# Minibinder variants against SsrA-binding protein

The target is SsrA-binding protein from Pseudomonadota.

Target sequence: MSEPRSKNNNKKKPEPDEEKRTIALNRRARHEYFIEETFEAGLVLMGWEVKSLRDGRAQVAEAYVVIRNREAFLIGAHFTPLKQASTHVNPDATRTRKLLLHERQLAQLIGKVERAGFTIVPLDLHWTRGRAKLQIGLAKGKKQHDKRADVKEKDWQREKGRIMRDRGG

Starting binder sequence: ETAIERAERVLKEERVSLEEIDKLVRRLVRAVSGMPLIERLQTVRFIVAMLDKAEQGDQEGVKKKLASVVKRLNEFNN

Predicted complex (target, then binder):
């Protein structure tokens, strides 16, 4: 069957040096969100994008993961093209990129987003065994747990009510 | 052309293709990056809902969600 190669409980774990190498981190996500669970996804990449990632030219902090037609997509990530890699194309640095997830993982993500109001955020982009992988997380704002300076709690209470009414908004 | 300016143009069109909405979504997601967390998450949910409406062919729903996103961006940028 088509199992992911890195199937170790979706934990980020330092193994041999060449097995995992960080390309980009979403530092903001680790400070702002409560991350309930993480998953590792593959990405469908163009050749110029692979070259950009080998040079470390990626930003994922402003990106989000969305579910469309029961598939997952990375929206808003910026991969900077190398000059020599894009002489014959007009590379789109922020193109929407399809993510590759195991069927069970995708079903779990869909359910959590639809039923529990999680947002899916990228946590890091890294190499595993020569392939680019994206760690993603089921996220809620940390404000509910222990923030000192709440701007307005009303937004959180209304957000819960909106989730129950809108389901998708 | 800013994300807001493009969004305002889209609001005036009778029909908007899914391709155009996809391009707009990418710009809007980046445009909200400076918002405080709560406002940012709320706005992203409107952006995602707008994309959902576009996939359903619901042009009025797209415009309604987009207007909400524009309003939030204008309030943040003041």
């Amino acid at each position: 069957m088509s199992e992911p190669r890195s199937k170790n409980n979706n934990k980020k774990k330092p193994e041999p040096d060449e097995e995992k190498r960080t390309i980009a981190l979403n530092r903001r996500a680790r400070h702002e969100y409560f991350i309930e669970e993480t998953f590792e996804a593959g990405l469908v990449l163009m050749g110029w994008e692979v070259k950009s990632l080998r040079d470390g030219r990626a930003q994922v902090a402003e990106a989000y993961v969305v579910i469309r037609n029961r598939e997952a997509f990375l929206i808003g990530a910026h991969f900077t093209p190398l000059k020599q890699a894009s002489t014959h194309v007009n590379p789109d640095a922020t193109r929407t990129r399809k993510l590759l997830l195991h069927e069970r993982q995708l079903a779990q993500l869909i359910g959590k987003v639809e039923r529990a109001g999680f947002t899916i955020v990228p946590l890091d982009l890294h190499w595993t065994r020569g392939r680019a992988k994206l760690q993603i997380g089921l996220a809620k704002g940390k404000k509910q747990h222990d923030k000192r300076a709440d701007v307005k709690e009303k937004d959180w209470q209304r957000e819960k009510g909106r989730i129950m009414r809108d389901r998708g908004g | 052309e800013t994300a807001i300016e493009r969004a305002e143009r889209v609001l005036k069109e009778e029909r908007v293709s899914l391709e155009e909405i996809d391009k707009l979504v990418r710009r809007l997601v980046r445009a909200v990056s400076g918002m405080p967390l709560i406002e940012r998450l709320q706005t992203v949910r409107f952006i995602v809902a707008m994309l959902d409406k576009a996939e359903q062919g619901d042009q009025e729903g797209v415009k309604k969600k987009l207007a909400s996103v524009v309003k939030r961006l204008n309030e943040f940028n003041n």

All structures and effects on binding described here are computed estimates, not measurements.

Trial 1. Val29→Lys, Ser33→Ala and Leu37→Asp give much lower predicted affinity than the starting design, which is the first reference. The original Val29 rests on target Tyr64 and Ile75, Ser33 hydrogen-bonds to target Glu62, and Leu37 lies against target Glu32 and Tyr33. The variant cannot be placed reliably. Charging two hydrophobic contacts and removing a hydroxyl could all contribute.

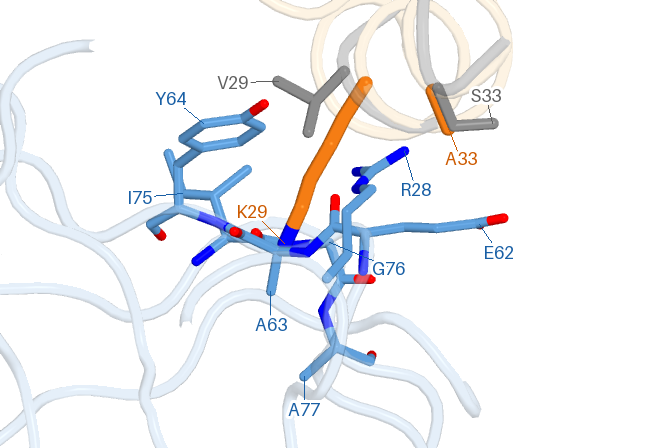
Val29→Lys and Ser33→Ala overlaid on the reference pose near target Glu62, Tyr64 and Ile75, with old side chains gray, new ones orange and target residues blue. The close-ups each come from a single predicted structure, whose polar contacts are dashed; the text counts only contacts that most of the models share.

Trial 2. With Val44→Met, Arg45→His and Glu55→Gln, the modelled interaction gets weaker. Met44 keeps the contact with target Tyr64, but His45 trades a hydrogen bond to the target's Gly117 backbone for packing against Trp156 and Ile163. Gln55 loses the salt bridge to target Arg68, as does binder Asp22 when the pose shifts. These polar losses may outweigh the new packing.

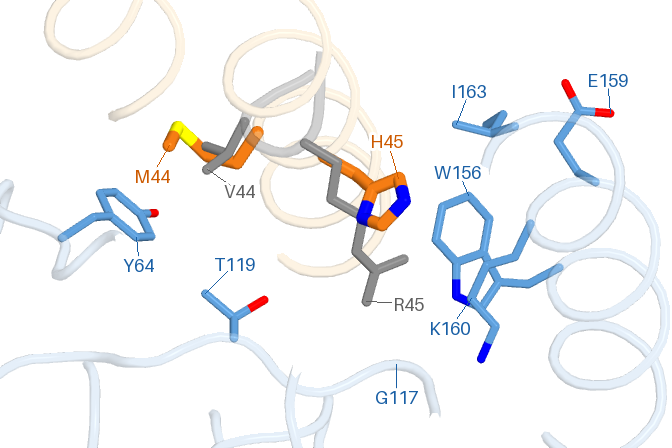
Arg45→His and Val44→Met with target Tyr64, Gly117, Trp156 and Ile163.

Trial 3. Val29→Ile, Ile38→Tyr and Arg45→Tyr lower predicted affinity. Ile29 keeps valine's partners, Tyr38 leaves target Lys143 and only grazes Glu153, and Tyr45 exchanges the bond to target Gly117 for contact with Trp156 and Lys160. The binder moves, gaining a salt bridge to target Arg167 but losing the one from its Asp22 to target Arg68. These mixed changes single out no cause.

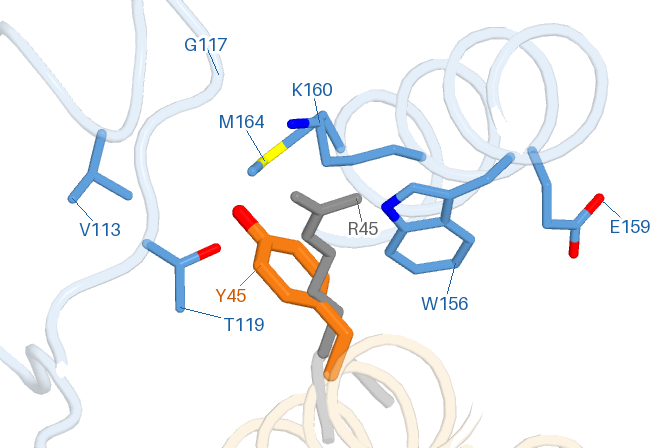
Arg45→Tyr with target Gly117, Trp156 and Lys160.

Trial 4. Val25→Ala raises predicted affinity, and this variant becomes the reference. Valine, in binder helix 2, touches target Ile75, whereas alanine has no lasting contact. The pose shifts and binder Asp22 gains a hydrogen bond to target Thr96, so the smaller side chain may let the helix settle more favorably.

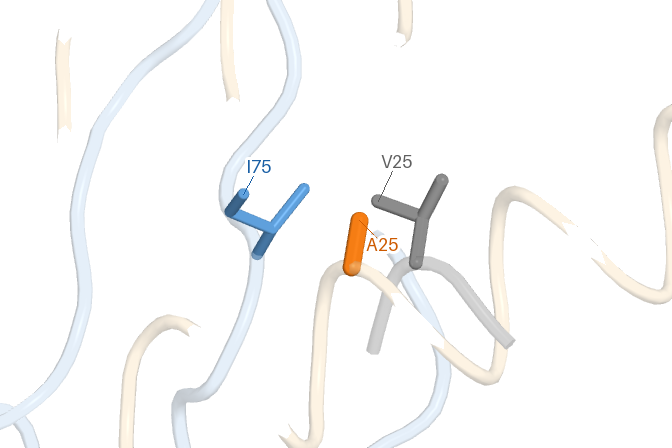
Val25→Ala beside target Ile75.

Trial 5. Glu55→Lys makes the modelled interaction much weaker. In the reference, this helix 3 glutamate lies against target Asn69, while the lysine variant has no dependable pose. Repulsion from the neighboring target Arg68 is a plausible reason.

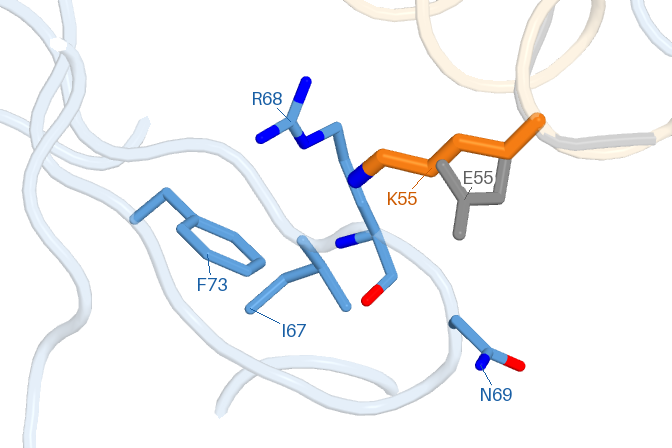
Glu55→Lys overlaid on the reference pose near target Arg68 and Asn69.

Trial 6. After Arg40→Thr, Phe46→Tyr and Lys53→Gln, predicted affinity is far lower. Binder Arg40 forms a salt bridge with target Glu32, despite the like charge of target Arg28 nearby. Phe46 rests on target Glu159 and Ile163, and Lys53 just reaches target Asp166. The variant's placement is uncertain. Short, neutral threonine cannot replace the salt bridge, though the other mutations may also matter.

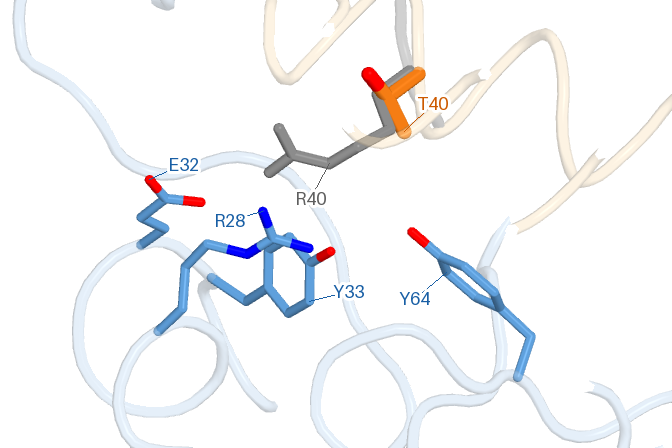
Arg40→Thr overlaid on the reference pose near target Arg28, Glu32 and Tyr64.

Trial 7. Val29→Gln alone greatly weakens the modelled interaction. Valine sits against target Tyr64 and Ile75, and no reliable pose emerges with glutamine. A longer, polar side chain probably fits this hydrophobic patch poorly.

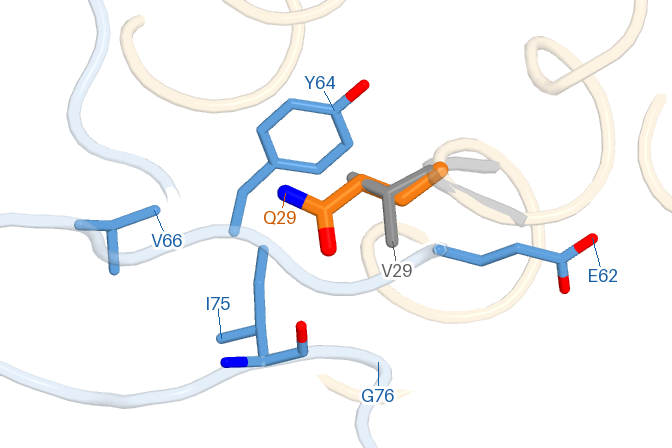
Val29→Gln overlaid on the reference pose near target Tyr64 and Ile75.

Trial 8. Arg26→Lys gives much lower predicted affinity. Lysine retains the salt bridge to target Asp92 and the bond to the Thr94 backbone, but not arginine's packing against target Arg95 and Thr96. As the binder shifts, its Asp22 lets go of target Thr96, and its Arg30 loses bonds to target Glu62 and Gly76. Keeping the charge apparently does not preserve the surrounding polar network.

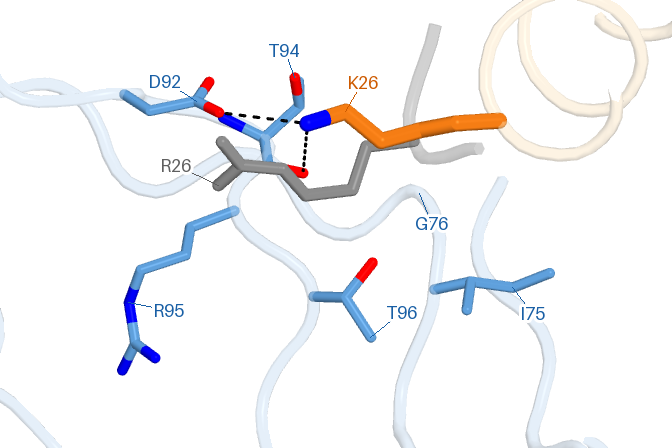
Arg26→Lys with target Asp92, Thr94, Arg95 and Thr96.

Trial 9. With Asp22→Asn, the modelled interaction gets far weaker. Aspartate pairs with target Arg68 and hydrogen-bonds to target Thr96, while the neutral amide makes only a hydrogen bond to Arg68. The pose changes, and binder Arg45 loses its bond to the target's Gly117 backbone. Since the two side chains are similar in size, the carboxylate itself seems to matter.

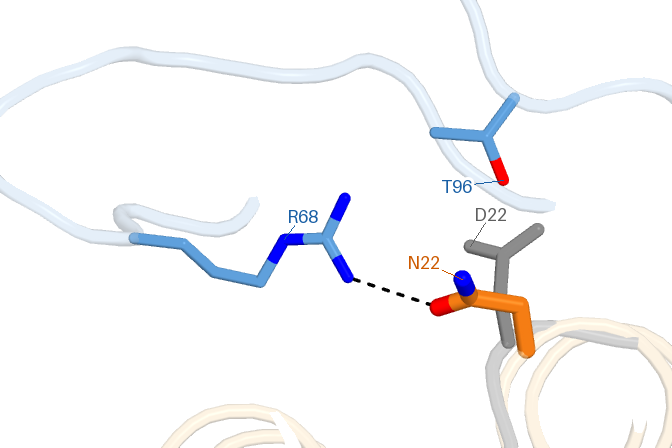
Asp22→Asn with target Arg68 and Thr96.

Trial 10. Val29→Asp sharply lowers predicted affinity. Valine's contact with target Tyr64 and Ile75 gives way to a complex with no well-defined arrangement. Burying a carboxylate there would mean stripping away its water, a cost that would also fit the glutamine result.

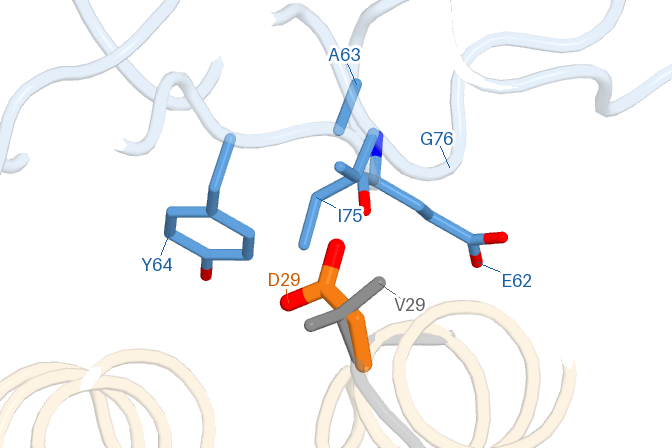
Val29→Asp overlaid on the reference pose near target Glu62, Tyr64 and Ile75.

Trial 11. Gln42→Phe, Arg45→Leu and Phe46→Leu leave the modelled interaction much weaker. Phe42 extends its position's contact from target Trp156 to Glu159 and Ile163, while Leu46 keeps only Ile163. Leu45 lies along the same target helix, but its side chain cannot make arginine's hydrogen bonds to the backbone of target Gly117 and Phe118. Binder Asp22 also loses target Thr96. The added packing, and new polar contacts elsewhere, apparently do not compensate.

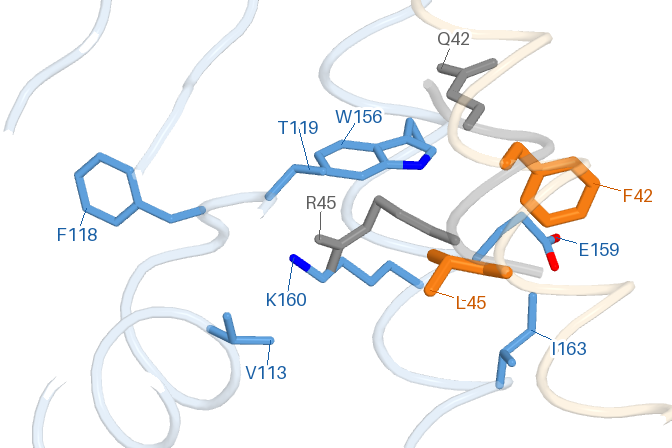
Arg45→Leu and Gln42→Phe with target Phe118, Trp156, Glu159 and Ile163.

Trial 12. Leu18→Phe, Arg26→Ser and Lys65→Leu give much higher predicted affinity, and all three join Ala25 in the new reference. Ser26 gives up the salt bridge to target Asp92 but hydrogen-bonds to the target backbone at Gly76 as well as Thr94. Neither of the other positions has a steady contact beforehand. Now Leu65, in helix 4, meets target Ile163, and Phe18 brushes target Arg68. In the shifted pose, binder Arg40 bonds to target Tyr64, while binder Asp22 keeps target Thr96 but loses its salt bridge to Arg68. A closer fit around serine and the new hydrophobic contact may both help, but their effects cannot be separated.

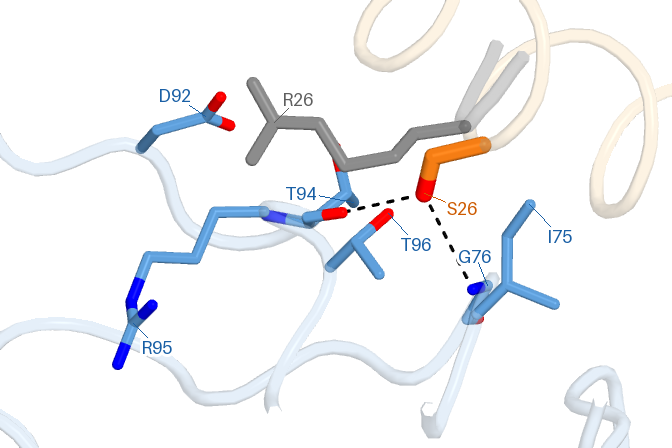
Arg26→Ser with target Gly76, Asp92 and Thr94.

Trial 13. With Asp22→Gln, Phe46→Leu and Leu51→Glu, predicted affinity is far lower. In the reference, Asp22 bonds to target Thr96, Phe46 lies on target Trp156 and Glu159, and Leu51 leans on target Arg68. Glutamate might seem a natural partner for that arginine, yet the variant has no trustworthy pose. Disturbing any of these contacts could be responsible.

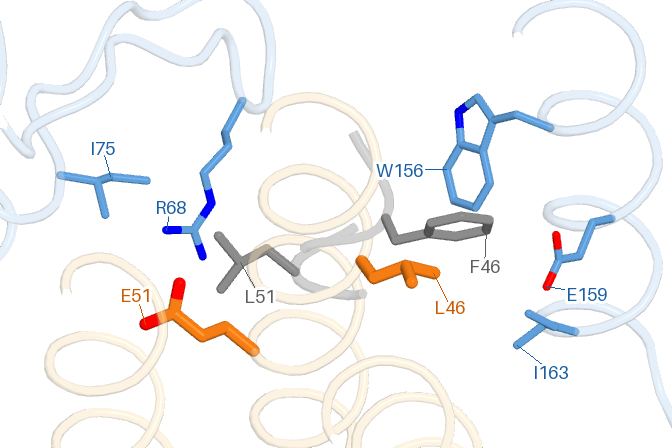
Phe46→Leu and Leu51→Glu overlaid on the reference pose near target Arg68, Trp156 and Glu159.

Trial 14. Glu39→Tyr leaves predicted affinity about the same, so the reference stays. A salt bridge to target Lys152 becomes a hydrogen bond, and the ring settles against target Trp156. Elsewhere the binder gains some packing, but its Arg45 loses a salt bridge to target Glu153. Gains and losses appear to cancel.

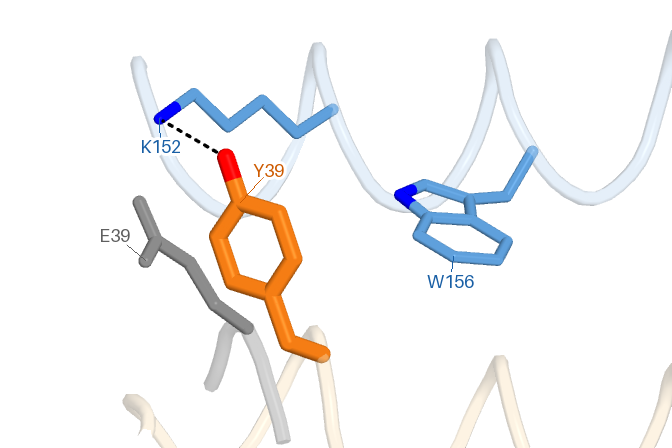
Glu39→Tyr with target Lys152 and Trp156.

Trial 15. After Glu55→Val, the modelled interaction is essentially unchanged, and the mutation is not carried forward. Glutamate's salt bridge to target Arg68 and hydrogen bond to target Asn69 are replaced by packing against Arg68. A negative charge therefore seems dispensable here, which suggests that lysine's earlier penalty comes from adding a positive one.

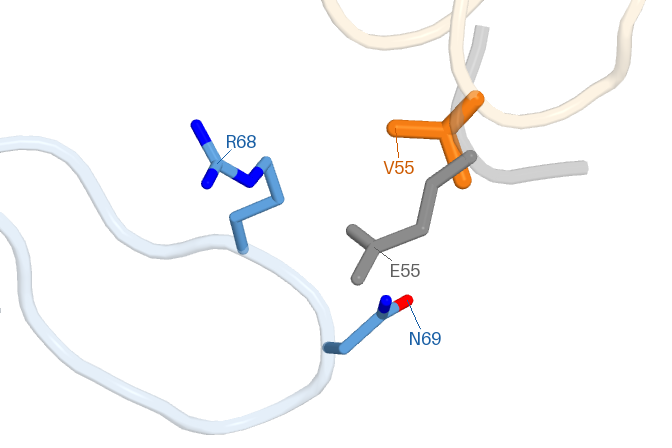
Glu55→Val with target Arg68 and Asn69.

The best design overall comes from trial 12 and carries Leu18→Phe, Val25→Ala, Arg26→Ser and Lys65→Leu. Its predicted affinity is much higher than the starting design's, and its interface is modelled with confidence.

Final binder sequence: ETAIERAERVLKEERVSFEEIDKLASRLVRAVSGMPLIERLQTVRFIVAMLDKAEQGDQEGVKKLLASVVKRLNEFNN

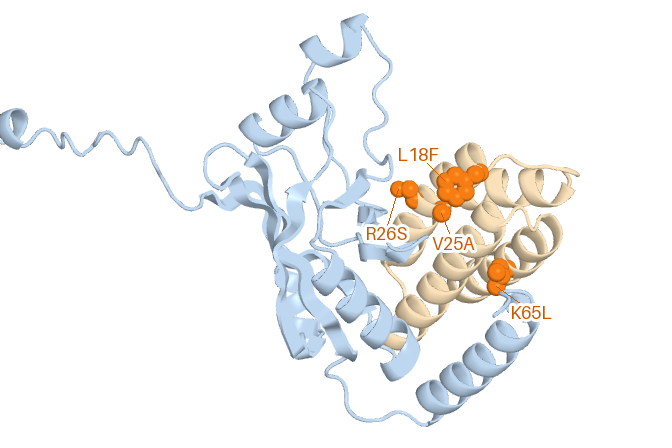
The final complex, with the target pale blue, the binder pale orange and the side chains that differ from the start as orange spheres.

The predictions favor a binder that covers target Tyr33, Tyr64, Val66 and Ile75 with aliphatic side chains, here Val29, Leu37, Leu41, Val44 and Val48. The evidence is clearest at binder position 29, where polar or charged replacements accompany large predicted losses. On helix 2, they also favor a small residue at 25, aspartate at 22 bonding to target Thr96, and a pose that keeps binder Arg30 and Ser33 on target Glu62. Serine at 26, bonding to the target backbone, is favored as a set with hydrophobic residues at 18 and 65.

On helix 3, the favored design keeps Arg40 and Arg45 for target Glu32 and Glu153, and Phe46 for target Trp156, although these positions are only varied in combination. Binder position 39 tolerates tyrosine, and 55 tolerates valine. The predictions argue against lysine at 26 or 55, an amide at 22, and extra packing along the target's Trp156 helix that comes at the expense of existing polar contacts.